A binder for this site must cover helical surfaces where leucines and alanines lie close to glutamines and charged side chains. Burying nonpolar surface is generally favorable, but a polar group stripped of water needs a new partner, and every side chain has to fit the space available. The target is a SAV-6107-like HEPN domain-containing protein from Burkholderiales, possibly a single domain of it, and the binder is a 94-residue minibinder.

Target sequence: MLRSFQRLASEPDAPVKQQATNAKDAVAWLQSAQVKLTDARQTAVSSGTRMDAAWDAVLMACLAVAAAQGWRITSDKGHHAAALEGAAQAVSLSVMAFDELDTLRDWRNRKYRAGFQVDSDELAEALELVESFLKTVANWFAEHHAKLLTRGLQP

Starting binder: SEKEEIEKALENGSIERLEKALAKLYLQSMDSGFNEDVYIEIFKILIEKAKEYGKKSGDEDDVEEVKDFLRSIEQFAKHLGSKEIVELVRKYLK

A model of the two together, with the target as the first chain:
């Protein structure tokens, strides 16, 4: 069962802290997530760089969800995993979809092993997964936080 | 057909439905890119519907909500580089 940001924040030394709902941060993170997805689509750079951008897109979308719900993710240990779990819970992601994204998160640990290479099929699957997740997050904002999103466009 | 989806969503719309439509339009533009010719008609629909609700309501709170919504459209248009929509909103805001 996926934990909410509130449940994650209740843990000792949690990398999830309460803050005021922040419309400008939410919009900025969504914009950054889309920039990262665009970067992940660039064939002129290595597949490893593209996979890094793909994960960054997921993470930034999760940070947008956190900002909309009044949470910030610190740089403390486990913050990527906490951001993903809390955001997945917030947008009602299926356990299967969460597990696929968590596999992408774990990919970063594997890339520091000698001989690690990114398979072109693995990259294509990651891009489809990231595109689907960003669409899920976008729909969630439109359904539950439309006013916050549109106000975040104002100076 | 995006125009038709927006018009149907707004047939019995509230300011809340207008906000959702604008949010969806913004998010779609981020994903698919912005084409001013395609989006202008949708923006005009949103602006006209917002003005209709403000006039019909007469409630000061609703009028302020409409003005805030129109300011959001203006900023959206600035972000996307649409000078035509920015000028259209400014014309309506007084």
């Amino acid at each position: 069962m996926l934990r909410s940001f509130q449940r994650l924040a209740s843990e000792p030394d949690a990398p999830v802290k309460q803050q005021a709902t922040n419309a400008k941060d939410a919009v900025a993170w969504l914009q950054s997530a889309q920039v990262k997805l665009t970067d992940a689509r660039q064939t002129a750079v290595s597949s490893g760089t593209r996979m890094d951008a793909a994960w960054d897109a997921v993470l930034m979308a999760c940070l947008a969800v956190a900002a909309a719900q009044g949470w910030r993710i610190t740089s403390d240990k486990g913050h990527h995993a906490a951001a993903l779990e809390g955001a997945a819970q917030a947008v009602s992601l299926s356990v299967m979809a969460f597990d696929e994204l968590d596999t992408l998160r774990d990919w970063r640990n594997r890339k520091y092993r000698a001989g690690f290479q990114v398979d072109s099929d693995e990259l294509a699957e990651a891009l489809e997964l990231v595109e689907s997740f960003l669409k899920t997050v976008a729909n969630w904002f439109a359904e539950h936080h439309a006013k916050l999103l549109t106000r975040g466009l104002q100076p | 057909s995006e125009k038709e989806e927006i018009e149907k969503a707004l047939e019995n719309g509230s300011i809340e439905r207008l906000e959702k439509a604008l949010a969806k339009l913004y998010l779609q533009s981020m994903d698919s890119g912005f084409n001013e010719d395609v989006y202008i008609e949708i923006f005009k629909i949103l602006i006209e519907k917002a003005k209709e609700y403000g006039k019909k309501s007469g409630d000061e709170d609703d009028v302020e909500e409409v003005k805030d919504f129109l300011r959001s459209i203006e900023q959206f248009a600035k972000h996307l580089g649409s000078k035509e929509i920015v000028e259209l909103v400014r014309k309506y805001l007084k």

All structures here are computed, and each effect on binding is a model's judgment of the interface rather than a measurement.

The binder meets the target with its second and fourth helices. These face target residues 27 to 34 and a stretch from Ala138 to Pro155, which is helical through Leu153 and ends in a loop. Each mutant is made from the parent, meaning the best design so far, and compared with it. Mutations always refer to the binder.

## L22T and E65W

Binder Leu22, in helix 2, rests against target Thr150, while Glu65, in helix 4, forms a salt bridge with target Lys147. The double mutant is predicted to bind worse, and the model cannot place it reliably. Threonine offers less nonpolar surface than leucine and tryptophan cannot form the salt bridge, so either mutation could be responsible. Neither is kept.

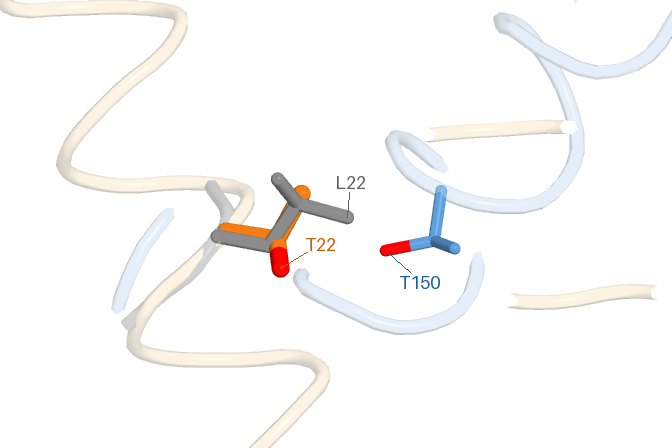
L22T beside target Thr150, with the old side chain in gray, the new one in orange and the target in blue. The close-ups each come from a single predicted structure, whose polar contacts are dashed; a bond that most other predictions lack is treated as absent in the text.

## E19Y

Glu19 of helix 2 lies against target Lys147, hydrogen-bonds to Thr150 and pairs with the charge of Arg151. Tyrosine here is predicted to boost binding. The ring lies along Lys147 and Thr150, with neither polar interaction retained, and helix 4 gives up a little packing. Covering the lysine's methylenes and the threonine's methyl group is probably worth more than an exposed ion pair. This mutant becomes the parent.

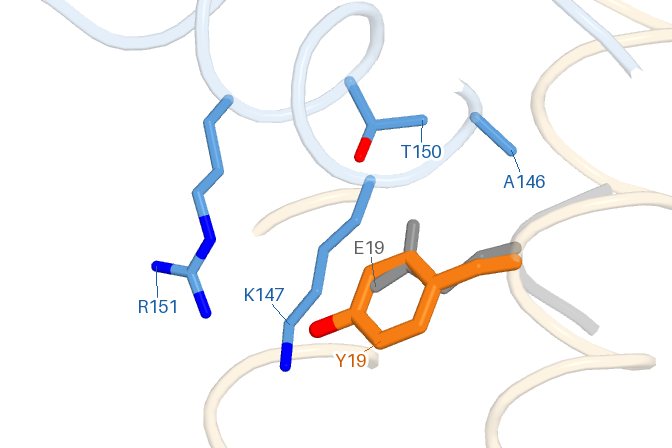
E19Y with target Ala146, Lys147, Thr150 and Arg151.

## L27F

Leu27 of helix 2 occupies a nonpolar patch formed by target Ala138, Ala142 and Leu149. Replacing it with phenylalanine leaves predicted binding about the same. The ring reaches target Leu30 and Phe141 but leaves Ala142, apparently trading one hydrophobic fit for another of similar value. The parent keeps leucine.

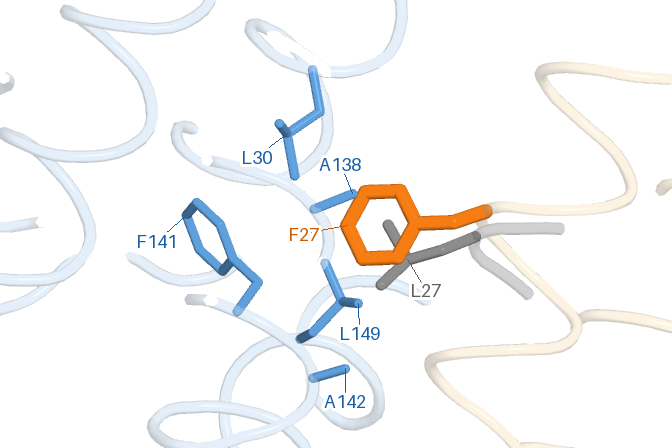
L27F among target Leu30, Ala138, Phe141, Ala142 and Leu149.

## A23L

Binder Ala23 sits directly against target Ala146. The leucine mutant is predicted to bind far worse, and no dependable complex emerges. Facing alanines let helices approach closely, so the likely explanation is that a larger side chain forces them apart. Alanine stays.

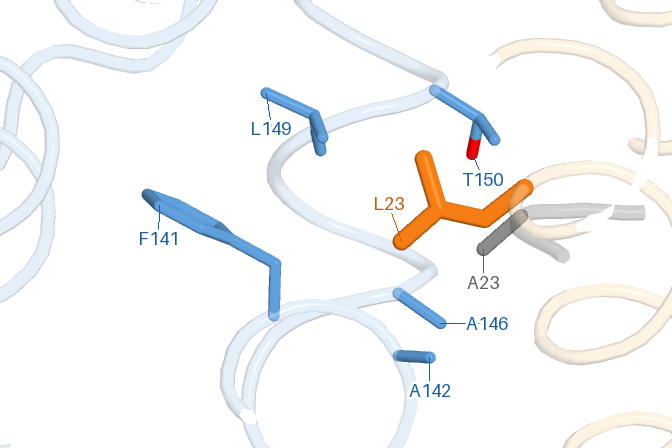
A23L with target Phe141, Ala142, Ala146, Leu149 and Thr150.

## Q75N

In the parent, Gln75 of helix 4 touches the target's terminal Gln154 and Pro155. Shortening it to asparagine has little effect on predicted binding. The amide still meets Gln154 but falls short of Pro155, which suggests that the proline contact contributes little. The mutation is not adopted.

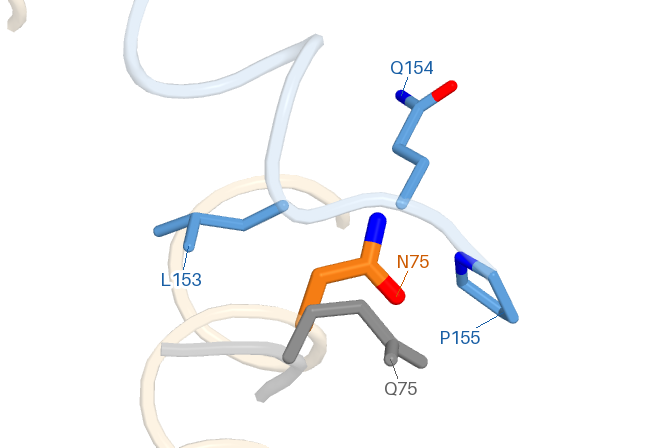
Q75N near target Leu153, Gln154 and Pro155.

## Y26P and L27M

Binder Tyr26 hydrogen-bonds to target Gln31 and lies against Val27 and Leu153, while its neighbor Leu27 covers the patch around target Ala142. Together, the mutations are predicted to diminish binding greatly, and the binder's placement becomes uncertain. Proline is the natural suspect, since it removes the ring and lacks the backbone NH that a helix needs, but methionine's share cannot be separated. Both are discarded.

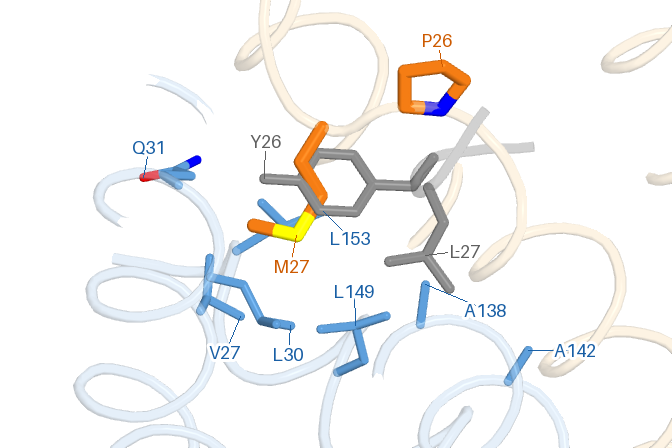
Y26P and L27M laid onto the parent's pose, with target Val27, Leu30, Gln31, Ala138, Ala142, Leu149 and Leu153.

## L22Y

This mutant changes only Leu22, the binder residue beside target Thr150. It is predicted to bind worse. Tyrosine keeps that contact and extends to target Leu153, and further contacts appear elsewhere, so the contacts do not explain the loss. Leucine may simply fit better here, and it remains.

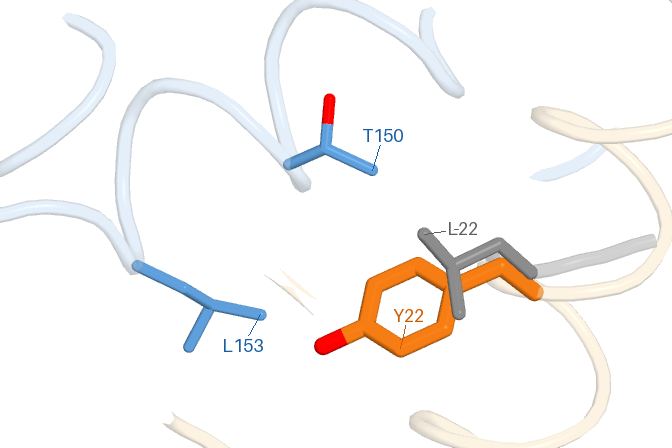
L22Y with target Thr150 and Leu153.

## S72L

Ser72 of helix 4 makes a hydrogen bond to target Gln154. Leucine in its place is predicted to diminish binding, leaving no trustworthy model of the complex. It cannot make that bond and may be too bulky where the target's helix gives way to a loop. Serine is retained.

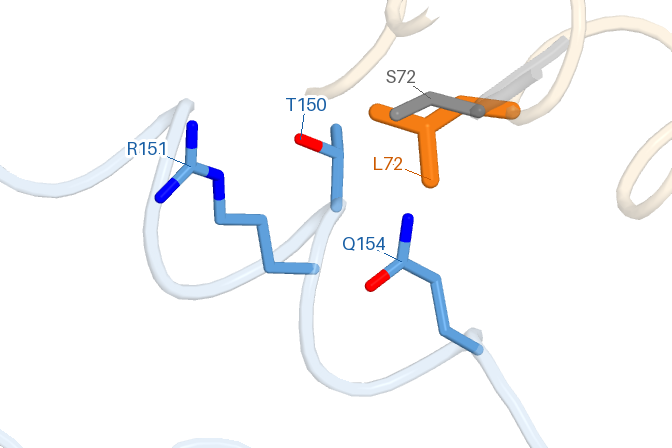
S72L with target Thr150, Arg151 and Gln154.

## H79M

Farther along helix 4, His79 hydrogen-bonds to target Gln31 and leans on Leu153. The methionine mutant is predicted to bind better. Methionine itself only grazes Gln31, but binder Tyr19 now reaches target Ala146, and binder Asp68 gains a salt bridge to Arg151 and a backbone hydrogen bond to Gln154. The benefit may be indirect, with a flexible side chain letting the helices settle more favorably. H79M is carried forward.

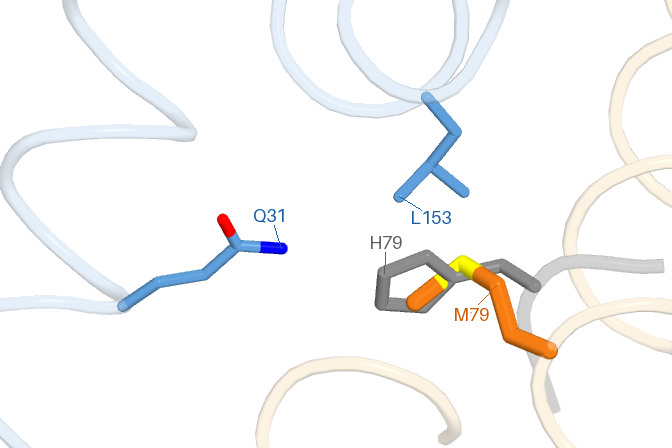
H79M with target Gln31 and Leu153.

## R71D

Arg71 of helix 4 has only a marginal contact with target Gln154. Reversing its charge is predicted to diminish binding. Aspartate is equally peripheral, but binder Asp68 loses its hydrogen bonds to Gln154, and Ser72 loses one to the backbone of target Thr150. A negative charge about one helical turn from Asp68 could unsettle this polar network by repulsion. The parent keeps arginine.

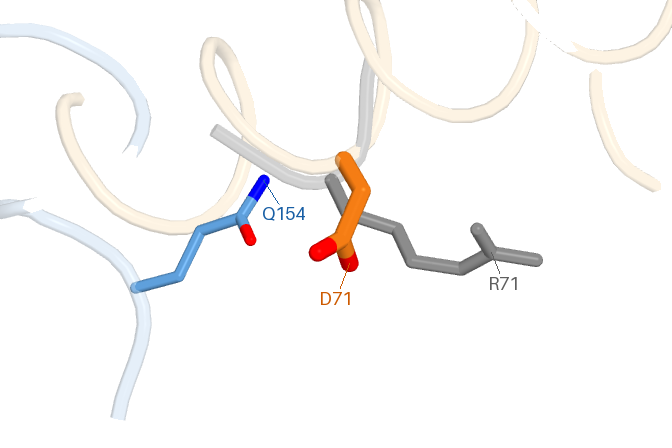
R71D beside target Gln154.

## D31S

Asp31, in the binder loop after helix 2, brushes target Gln34, Arg41 and Lys135. With serine, predicted binding is essentially unchanged. Only a faint contact with Gln34 remains, so the aspartate probably gains little from the nearby positive charges. The parent is left as it is.

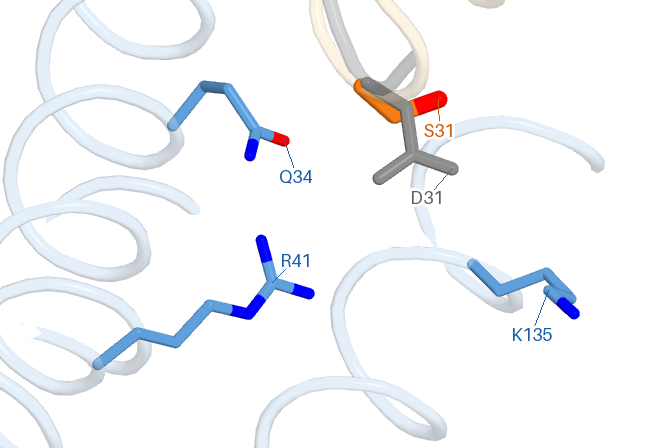
D31S with target Gln34, Arg41 and Lys135.

## L22D

Here an acidic side chain replaces binder Leu22 against target Thr150. A large drop in binding is predicted. Aspartate hardly reaches Thr150, binder Tyr19 and Lys20 lose target Ala146, and Asp68 loses a hydrogen bond to Gln154. A charge is probably costly in this position, and aspartate also favors helices less. Considered alongside tyrosine, the result suggests a preference for a medium-sized aliphatic residue, and leucine stays.

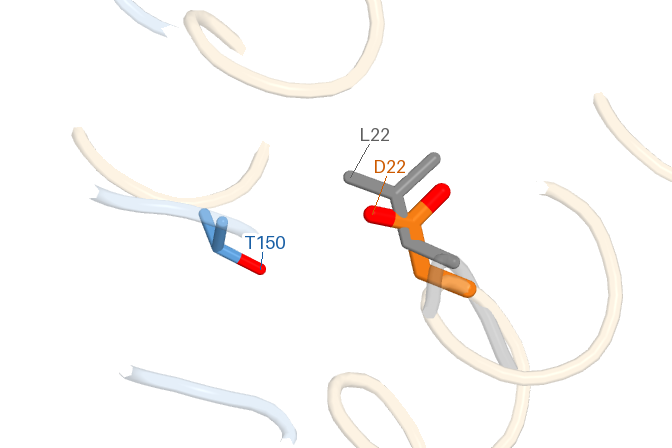
L22D beside target Thr150.

## M30A

Binder Met30, near the end of helix 2, lies against target Leu30 and Gln31. Trimming it to alanine is predicted to diminish binding sharply. Alanine holds no lasting contact with the target, and the loss spreads: binder Lys24 leaves Ala142, and Asp68 drops a hydrogen bond to Gln154. A longer side chain seems necessary to anchor this end of the helix, so the mutation is rejected.

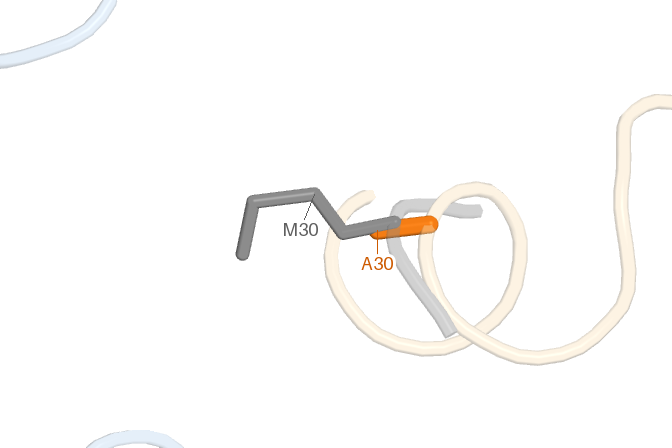
M30A with the parent laid onto the new pose, where no target residue is close enough to be drawn.

## Y26F

This mutation removes just the hydroxyl of binder Tyr26, which hydrogen-bonds to target Gln31 while the ring meets Val27 and Leu153. The mutant is predicted to bind better. Phenylalanine keeps the nonpolar contacts and now rests against Gln31. The hydrogen bond may not have repaid the cost of taking the hydroxyl out of water. Phe26 joins the parent.

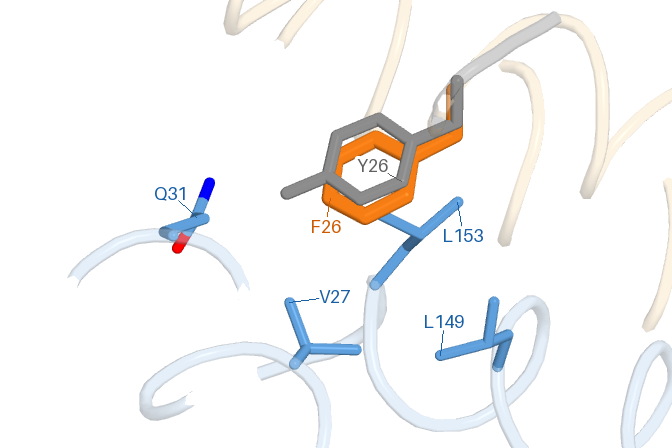
Y26F among target Val27, Gln31, Leu149 and Leu153.

## M30L and F76L

Binder Met30 contacts target Leu30 and Gln31, and Phe76 of helix 4 contacts target Leu153. Changing both to leucine is predicted to boost binding. The binder's new Leu30 keeps methionine's partners and adds Gln34, whereas Leu76 only skims Leu153. Binder Lys20 loses some packing, and Asp68 loses its salt bridge to Arg151. A snugger fit at position 30 is plausible, as is relief of crowding at 76, but neither mutation can be credited alone. Both are carried forward.

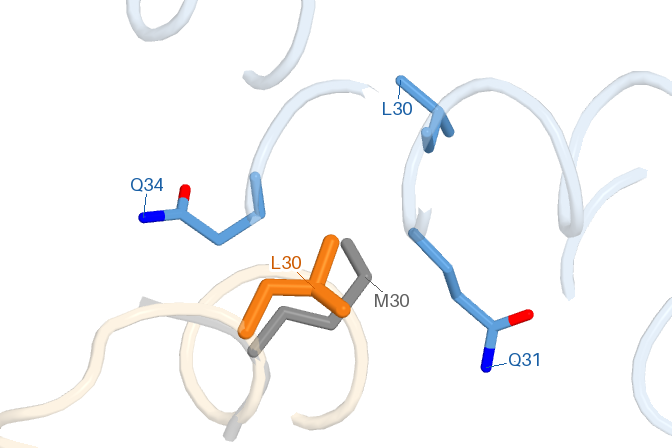
M30L with target Leu30, Gln31 and Gln34.

## L27F in a new background

The neighbors of binder Leu27 have changed, but it still covers target Ala138, Ala142 and Leu149. Phenylalanine again makes no appreciable difference to predicted binding. As before, it exchanges Ala142 for target Leu30 and Phe141, while nearby binder residues gain some contacts and lose others. The patch appears to accept either hydrophobic shape, and leucine is kept.

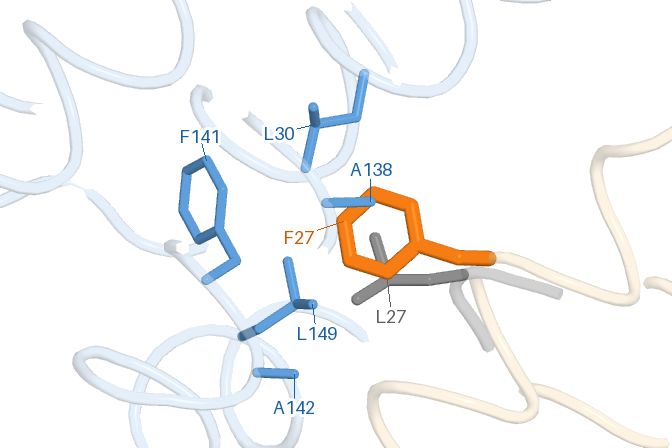
L27F in the updated parent, with target Leu30, Ala138, Phe141, Ala142 and Leu149.

## F26V

Binder Phe26 now spans target Val27, Gln31, Leu149 and Leu153. The valine mutant is predicted to bind far worse. It retains the leucines but cannot reach Val27 or Gln31, and binder Asp68 loses a hydrogen bond to Gln154. Nonpolar character alone seems insufficient: the position probably needs a ring's reach to bridge the target's helices, and valine is also a poorer helix former. Phenylalanine stays.

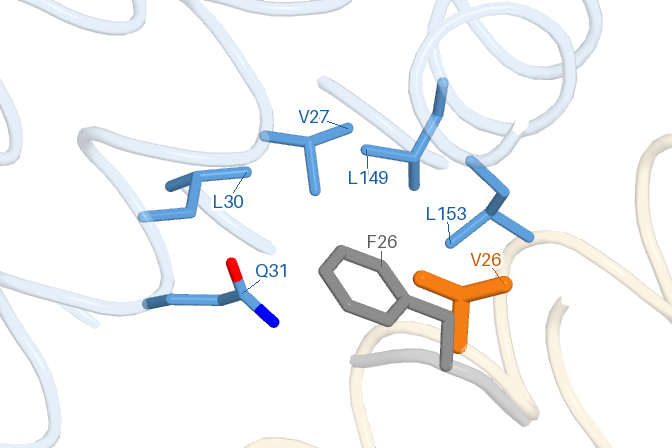
F26V with target Val27, Leu30, Gln31, Leu149 and Leu153.

## L27A and S72G

Binder Leu27 fills the patch at target Ala138, Ala142 and Leu149, while Ser72 sits against target Thr150 and hydrogen-bonds to its backbone and to Gln154. Shrinking both is predicted to diminish binding greatly. Ala27 keeps only Ala138, Gly72 makes only glancing contacts, and neighboring residues rearrange. Lost hydrophobic burial and lost hydrogen bonds could each contribute, in unknown proportion. Neither mutation is kept.

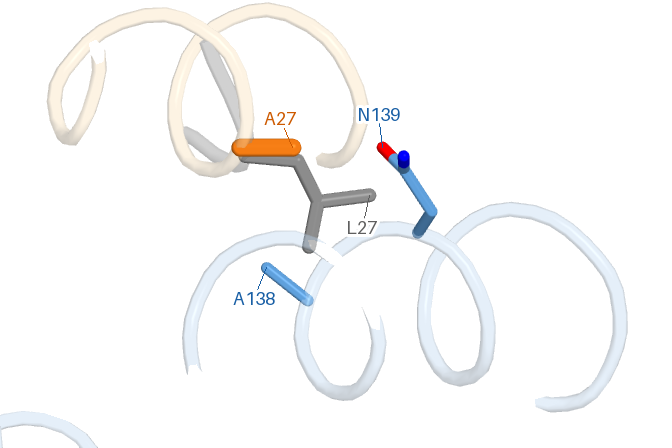
L27A near target Ala138 and Asn139, with the parent laid onto the new pose.

## The design and its site

The best design carries E19Y, Y26F, M30L, F76L and H79M. It is predicted to bind far better than the starting binder, and its interface is modelled with confidence.

Final binder: SEKEEIEKALENGSIERLYKALAKLFLQSLDSGFNEDVYIEIFKILIEKAKEYGKKSGDEDDVEEVKDFLRSIEQLAKMLGSKEIVELVRKYLK

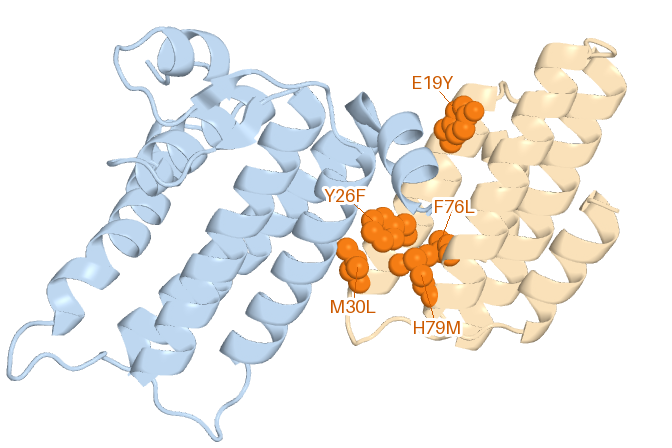
The whole final complex, with the target in pale blue, the binder in pale orange and the side chains that differ from the start as orange spheres.

The predictions favor a largely nonpolar face on binder helix 2. Position 19 does better with tyrosine than glutamate over target Lys147 and Thr150, and position 23 with a small residue opposite Ala146. Position 26 prefers phenylalanine, bridging from Val27 and Gln31 to Leu149 and Leu153. Position 27 accepts leucine or phenylalanine over Ala138 and Leu149, and position 30 needs the reach of leucine or methionine to meet target Leu30 and Gln31. Leucine is the preferred residue among those tried at 22.

On helix 4, the predictions favor methionine over histidine at 79, near target Leu153, and a small polar Ser72 that joins Asp68 in hydrogen bonding to the target's terminal residues. Binder Lys20 and Glu65 form salt bridges with Glu143 and Lys147, though their individual value is untested. Positions 31 and 75 tolerate the smaller polar residues tried.

The changes to avoid, by these predictions, are added bulk at 23 or 72, short side chains at 26 or 30, tyrosine at 22, and aspartate at 22 or 71. Proline within helix 2 is also a poor prospect on general chemical grounds.